# Minibinder variants against an HTH merR-type domain-containing protein

The target was an HTH merR-type domain-containing protein from Bdellovibrionota.

Target sequence: MHTTDGVWLSITDYSLYKKVSISTIRRHIKTNILKHKEEDGKYLIYVASSDRVKLKEEEEILRIKLELELVRMQMRQLREENNELRMLVDLYENKSTETSKTTEPPELPKFV

Starting binder: QSRRRRQQIKFQIILQELLELMREAENADDDDDDDDADELYYKITSKLSELLKLAEDGGFPPEFIELIKQAAVIIRLRFARRQ

The predicted pose of the binder on its target:
Amino acid sequence: MHTTDGVWLSITDYSLYKKVSISTIRRHIKTNILKHKEEDGKYLIYVASSDRVKLKEEEEILRIKLELELVRMQMRQLREENNELRMLVDLYENKSTETSKTTEPPELPKFV
Amino acid sequence: QSRRRRQQIKFQIILQELLELMREAENADDDDDDDDADELYYKITSKLSELLKLAEDGGFPPEFIELIKQAAVIIRLRFARRQ
Repeated sequence: MHTTDGVWLSITDYSLYKKVSISTIRRHIKTNILKHKEEDGKYLIYVASSDRVKLKEEEEILRIKLELELVRMQMRQLREENNELRMLVDLYENKSTETSKTTEPPELPKFV
Repeated sequence: QSRRRRQQIKFQIILQELLELMREAENADDDDDDDDADELYYKITSKLSELLKLAEDGGFPPEFIELIKQAAVIIRLRFARRQ
């Protein structure tokens, strides 16, 4: 079945894919360790289909990491809302106790 | 303030849509139907491009921006038989 050819990646994309520094990639180009070509003044690095055997697993891991970041964003938003509501409650409580000589306001986030 | 909140809500919606498309891609047999794979690839890369723009405009952590970029490369390689 003739379903796949290799893919040519920029140095930057190859660095993201293999998690290898750009300087290492350039060194491997110089020493001819990496199959490469030059197109429009830029190096492209060949990635054979055999090098892509675990892409489904890598995609799943990246999806899970992205899901984690979504949850972190939602938690941050909920925390900010909670702090805002606590600040409103403290304002009501301080107003009702102004004559009782409150020494300092409660420690609240400085986002209001 | 309301602009920042609207951008964050928009980002989360697009991210949720991306995650669902990626789950669909994990279940797909990429050897069987080139037209369905092309459509799925197109949708995923469109969402990743939108997310990247929103993340860069919003000053998101560099680690998160790098994660989005890594996902784009992996998706391109996964569906590469059309390139």

All structures and binding effects below were computed rather than measured.

## Binder helices 1 and 3

Valine in place of the binder's Phe11, lysine in place of Glu26, isoleucine in place of Ala71 and proline in place of Val73 made predicted binding weaker. Lys26 lost the salt bridge to target Arg63, and Pro73 lost contact with target Asp13 and Leu16. Proline may also have strained helix 3. The starting design remained the parent, the best design so far.

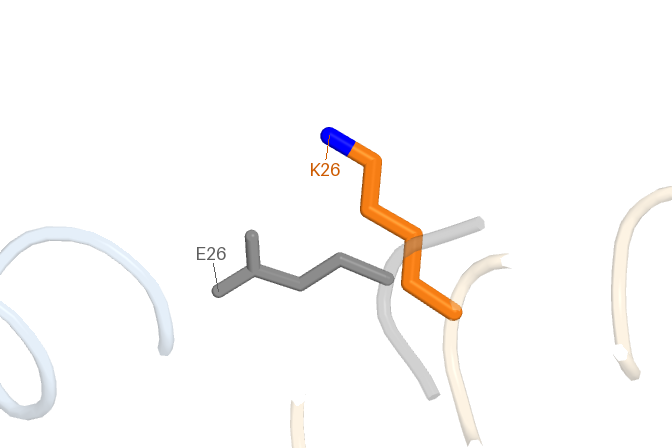
Lysine (orange) in place of Glu26 (gray), with the old binder overlaid on the new pose and no target residue (otherwise blue) near enough to draw. Dashes in these pictures mark polar contacts in a single prediction; some don't hold up in repeat predictions, and the text doesn't count them.

In simulations of the complex, the variant with tyrosine in place of Leu18 and lysine in place of Arg78 was predicted to bind less favorably than the parent. Tyr18 packed against target Leu66, while binder Leu19 lost that contact. Lys78 kept the salt bridge to target Glu59 but left Leu55. Neither mutation could be singled out.

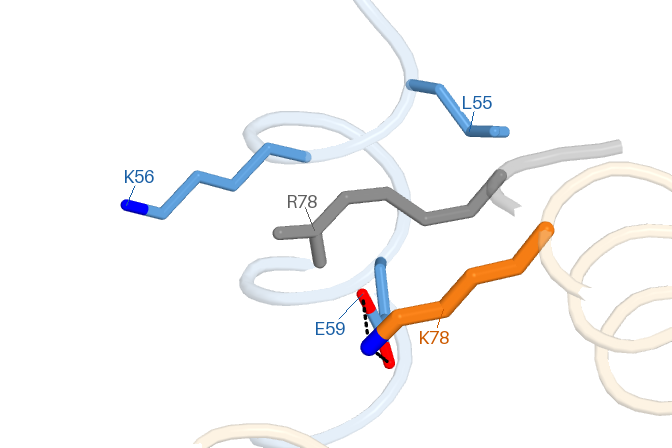
Lysine in place of Arg78, with target Leu55, Lys56 and Glu59.

Grafting on serine in place of Gln8, histidine in place of Arg23, tryptophan in place of Glu66 and phenylalanine in place of Ala71 left the modelled grip about unchanged. Phe71 reached target Glu59, Leu62, Arg63 and Leu66, but His23 gave up the salt bridge to target Glu67. Gain and loss may have cancelled, and the parent was kept.

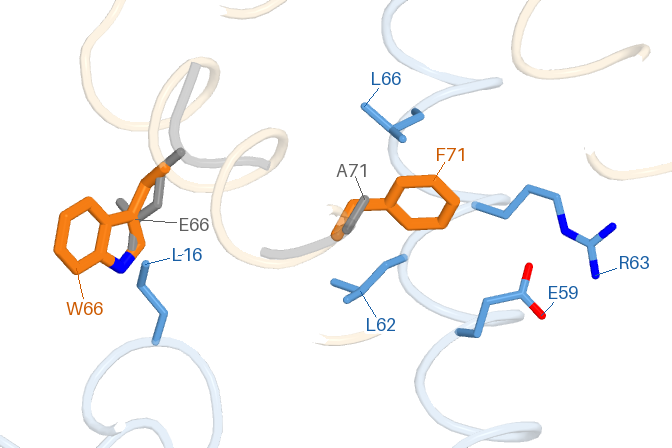
Phenylalanine in place of Ala71 and tryptophan in place of Glu66, with target Leu16, Glu59, Leu62, Arg63 and Leu66.

The predicted effect of arginine in place of Leu15 and isoleucine in place of Leu19 was strongly negative. Both helix 1 positions lost contact with target Leu66. Arg15 also brought a charge against target Leu70, probably a costly change on a nonpolar surface.

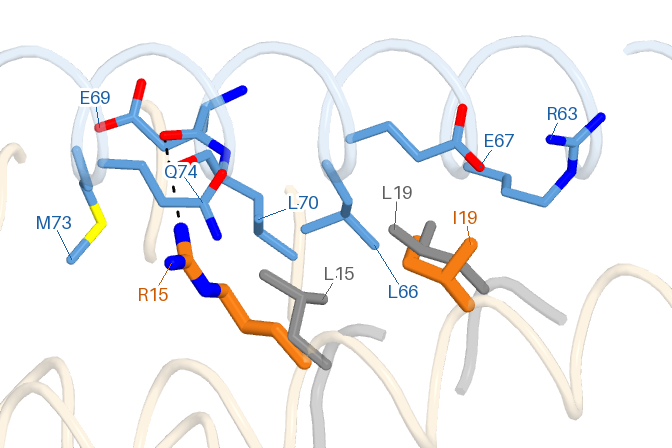
Arginine in place of Leu15 and isoleucine in place of Leu19, with target residues including Leu66, Glu67 and Leu70.

## Around target Glu59 and Arg63

Valine in place of Ile74 and lysine in place of Arg78 made little difference to predicted binding. The smaller Val74 still touched target Tyr17, Glu59 and Leu62, though no longer Leu55 or Glu58, and Lys78 preserved the bridge to Glu59. Neither mutation was adopted.

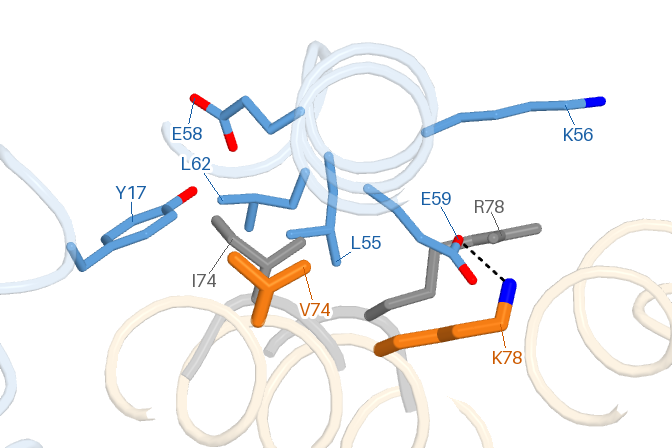
Valine in place of Ile74 and lysine in place of Arg78, with target Tyr17, Leu55, Glu59 and Leu62.

The variant with glutamine in place of Arg23 and lysine in place of Arg78 was computed to bind about as favorably as the parent, which stayed. Gln23 removed both an attraction to target Glu67 and a repulsion from target Arg63, plausibly an even trade. The tolerance of Lys78 pointed to Tyr18 as the likelier cause of the earlier loss.

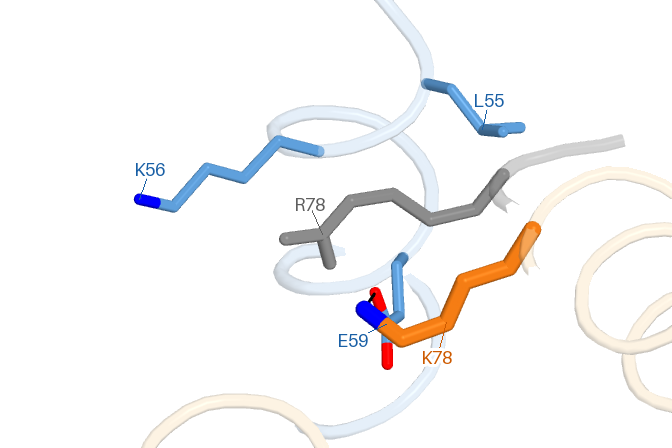
Lysine in place of Arg78, with target Leu55, Lys56 and Glu59.

Introducing tyrosine in place of Gln12, arginine in place of Met22, asparagine in place of Phe64 and glutamate in place of Arg76 greatly loosened the predicted grip. No reliable pose emerged, so the new contacts were unknown. In the parent, Gln12 and Phe64 lay against target Met73, Met22 against target Arg63, and Arg76 paired with target Asp13. Like charges at those last two sites may have contributed.

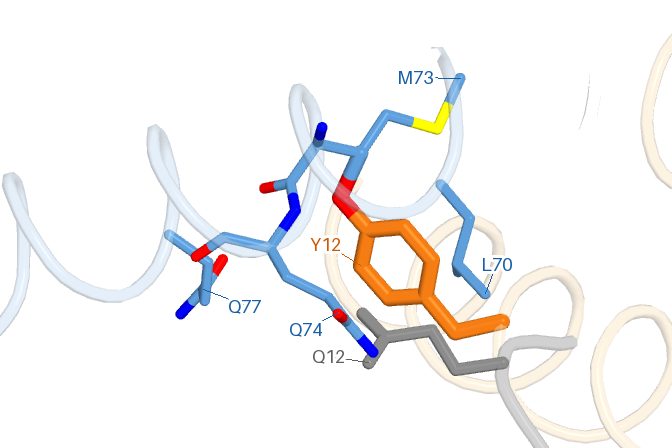
Tyrosine in place of Gln12, with target Leu70, Met73, Gln74 and Gln77.

The modelled effect of alanine in place of Leu19 and leucine in place of Arg78 was roughly neutral. Ala19 retained only target Arg63. Leu78 lost the salt bridge but packed along target Leu55, Lys56 and Glu59 and formed a backbone hydrogen bond with Arg52. The pose shifted, perhaps compensating, and the parent was retained.

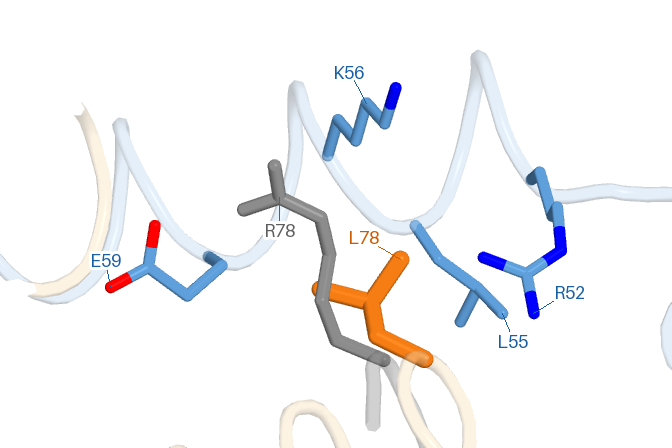
Leucine in place of Arg78, with target Arg52, Leu55, Lys56 and Glu59.

## The ends of the interface

Leucine in place of Phe11, glutamate in place of Asp38, aspartate in place of Glu66 and lysine in place of Arg76 left predicted binding much the same. Leu11 still covered target Met73, and position 38 remained off the interface. Lys76 kept the bridge to target Asp13 but lost the hydrogen bond to the target's Trp8 backbone. None was carried forward.

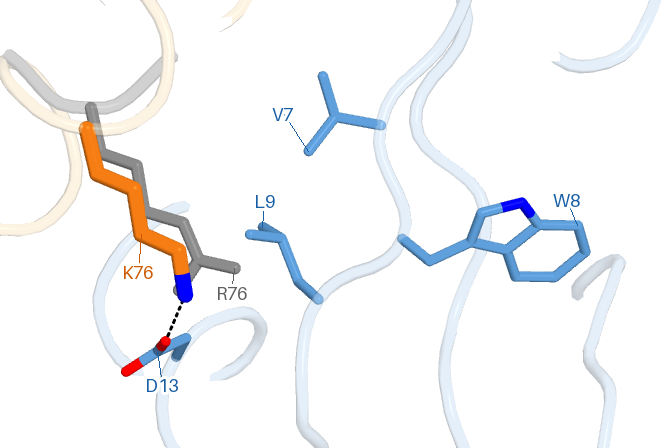
Lysine in place of Arg76, with target Val7, Trp8, Leu9 and Asp13.

In simulations, the variant with methionine in place of both Gln12 and Arg81 was predicted to bind more favorably than the parent. Met12 traded a hydrogen bond to target Gln77 for packing across Leu70, Met73, Gln74 and Gln77. Arg81 had made no lasting contact, whereas Met81, at the end of helix 3, settled against target Val7, Val47, Ser49 and Leu55. Added nonpolar burial at either site could explain the gain. This variant became the parent.

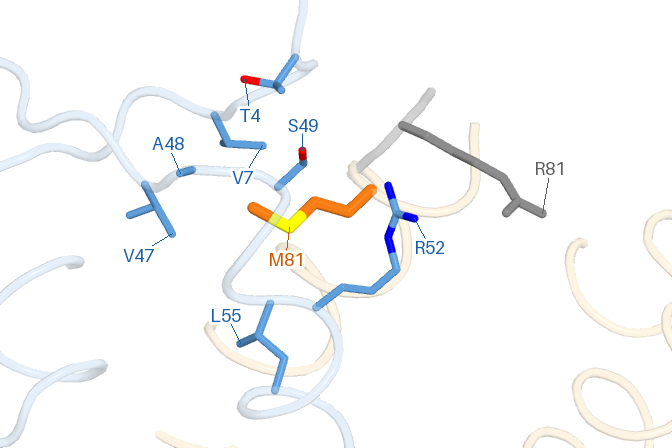
Methionine in place of Arg81, with target residues including Val7, Val47, Ser49 and Leu55.

Grafting on histidine in place of Arg5, leucine in place of Phe60, valine in place of Ala71 and asparagine in place of Arg76 left the expected grip about unchanged. Salt bridges to target Glu80, Glu84 and Asp13 disappeared, as did the binder loop's contact with target Met73. Val71 gained target Leu62 and Leu66, possibly offsetting these losses. The parent stood.

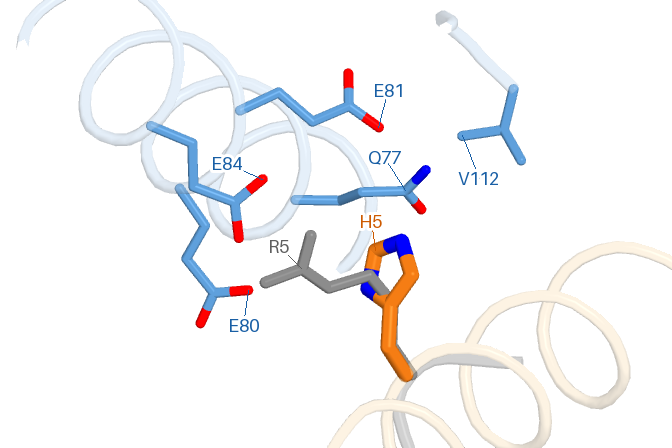
Histidine in place of Arg5, with target residues including Gln77, Glu80 and Glu84.

## The surfaces around target Leu16 and Leu70

The computed effect of methionine in place of Leu15 and threonine in place of Val73 was negative. Met15 kept target Leu66 and Leu70. Thr73 lost target Asp13, and binder Glu66, Lys69 and Gln70 all left target Leu16, suggesting that this stretch of helix 3 sat less well.

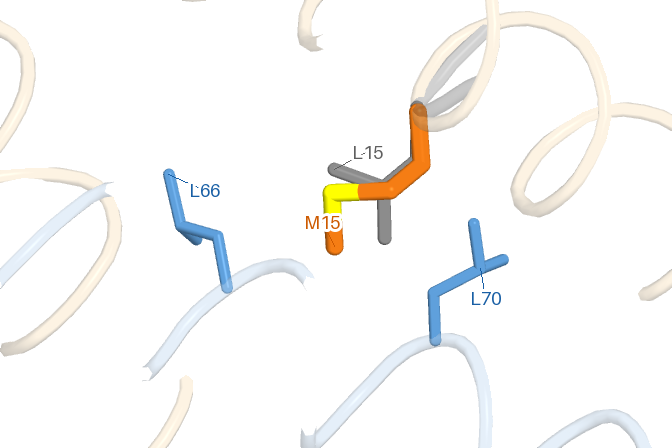
Methionine in place of Leu15, with target Leu66 and Leu70 and the old binder overlaid on the new pose.

Glutamate in place of Phe64, isoleucine in place of both Leu67 and Val73, and tyrosine in place of Gln83 weakened predicted binding. Ile73 gained target Tyr17, but Ile67 lost target Lys65, and Tyr83 made no stable contact. Glu64 left target Met73 and put a negative charge beside target Glu69, a plausible source of the penalty.

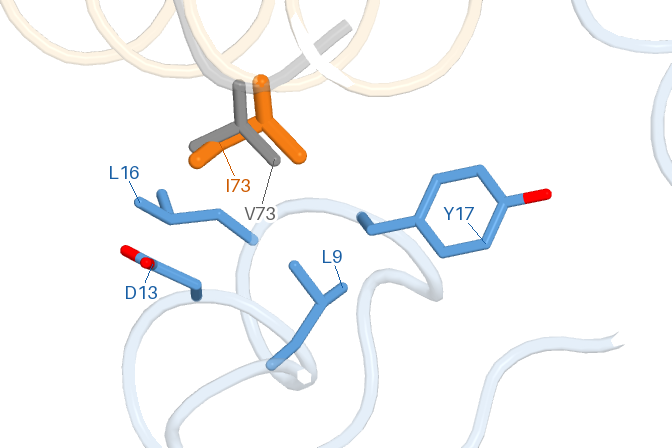
Isoleucine in place of Val73, with target Leu9, Asp13, Leu16 and Tyr17.

The variant with phenylalanine in place of Leu15 and leucine in place of Phe64 was modelled to bind about as well as the parent. Leu64 no longer reached target Met73, but Phe15 did, while keeping target Leu66 and Leu70. Nonpolar cover was apparently redistributed, and the parent was kept.

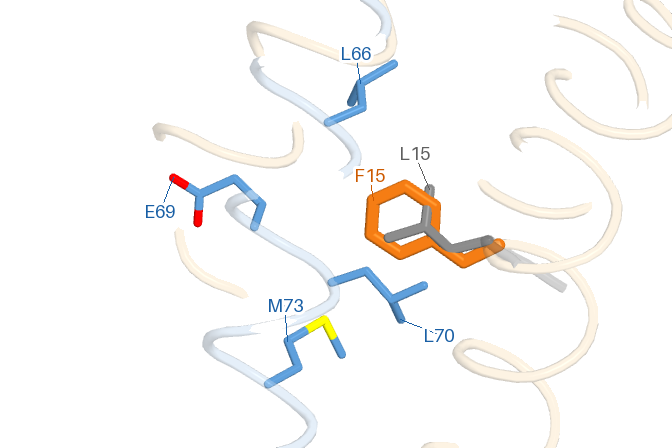
Phenylalanine in place of Leu15, with target Leu66, Glu69, Leu70 and Met73.

Introducing valine in place of Phe11 and methionine in place of Leu19 left the predicted grip essentially unchanged. Val11 still met target Met73, and Met19 kept target Arg63, Leu66 and Glu67 while losing Leu70. Both positions seemed to accept other nonpolar shapes, but neither mutation was retained.

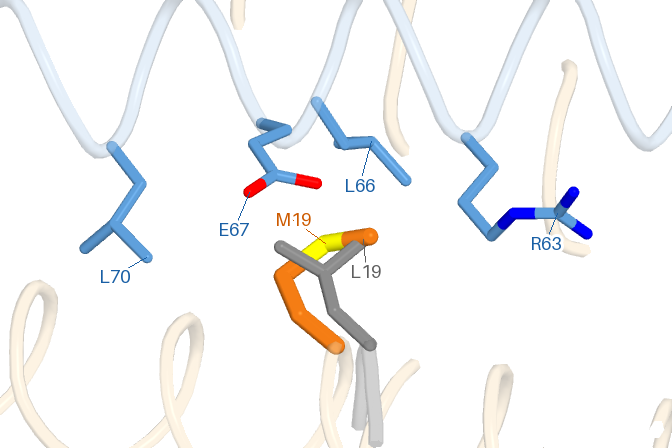
Methionine in place of Leu19, with target Arg63, Leu66, Glu67 and Leu70.

## Along both binding helices

The predicted effect of leucine in place of Met22, arginine in place of Gln70, lysine in place of Arg78 and leucine in place of Met81 was positive. Gln70 had only rested on target Leu16. Arg70 hydrogen-bonded to the backbone of target Leu16 and Tyr17 and formed a salt bridge with Glu58, despite the nearby Lys19. Leu22 merely grazed the target, Lys78 held target Glu59, and Leu81 lay on target Gly6, Val7 and Ser49. Arg70 was the likeliest contributor, although it was never tested alone. All four mutations entered the parent.

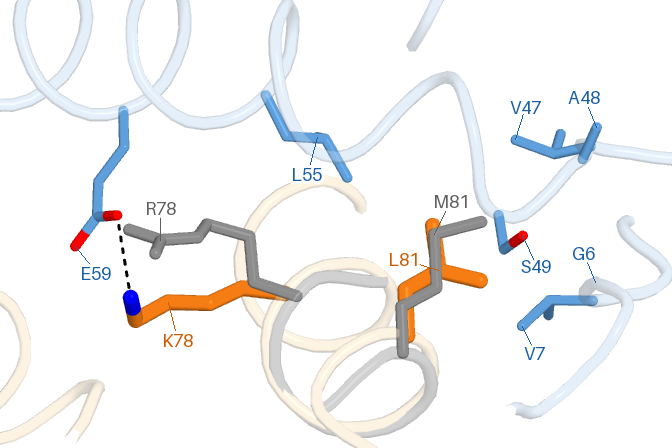
Leucine in place of Met81 and lysine in place of Arg78, with target residues including Gly6, Val7, Ser49 and Glu59.

Lysine in place of Met12, tyrosine in place of both Leu18 and Lys78, and glutamine in place of Arg82 made computed binding weaker. Lys12 kept only target Leu70, and Tyr18 scarcely reached the target. Tyr78 exchanged the bridge to target Glu59 for a hydrogen bond to Arg52, which Gln82 also contacted. Reduced packing at position 12 may have mattered. The variant was discarded.

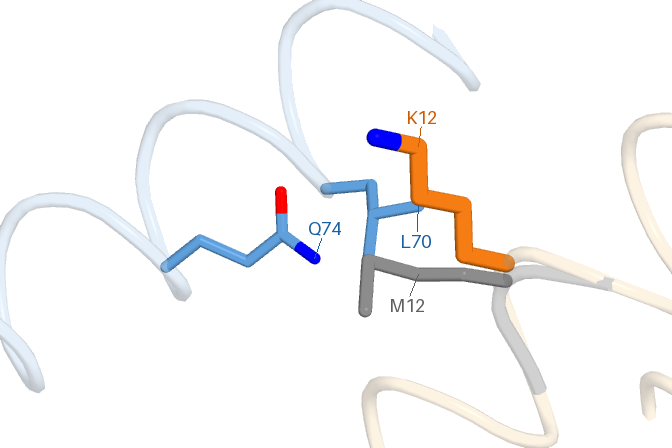
Lysine in place of Met12, with target Leu70 and Gln74 and the old binder overlaid on the new pose.

## What the predictions favored

The best design carried Met12, Leu22, Arg70, Lys78 and Leu81. It had a confidently modelled interface and was predicted to bind better than the starting design.

Final binder: QSRRRRQQIKFMIILQELLELLREAENADDDDDDDDADELYYKITSKLSELLKLAEDGGFPPEFIELIKRAAVIIRLKFALRQ

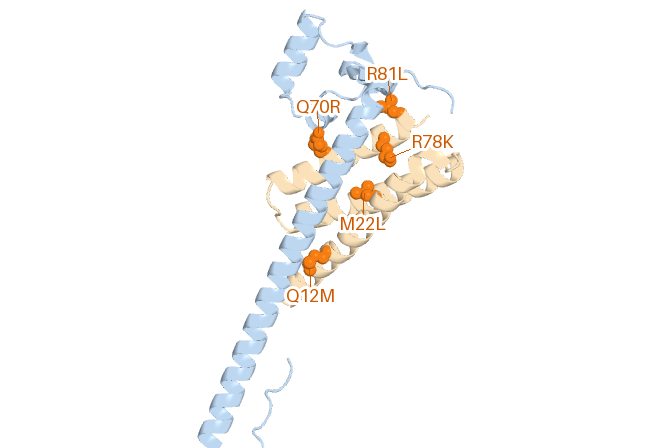
The final complex, with the target pale blue, the binder pale orange and side chains that differ from the start shown as orange spheres.

The predictions favored nonpolar side chains at binder positions 11, 12, 15 and 19, covering target Leu66, Leu70 and Met73. On helix 3, binder Leu67, Val73 and Ile74 covered target Leu66, Leu16 and Leu62, respectively. Binder Leu77 and a methionine or leucine at 81 packed against the strand carrying target Val7.

Complementary charges bordered this packing: binder Arg70 with target Glu58, binder Lys78 with target Glu59, binder Arg76 with target Asp13, and binder Glu26 with target Arg63. The bridges from positions 76 and 78 appeared dispensable in some combinations.

The predictions argued against positive charge at binder positions 12 and 15, polar or acidic residues at 64, charge reversal at 26 or 76, tyrosine at 18, and replacing Val73, particularly with proline. Every variant combined several mutations, so these individual preferences remained inferences.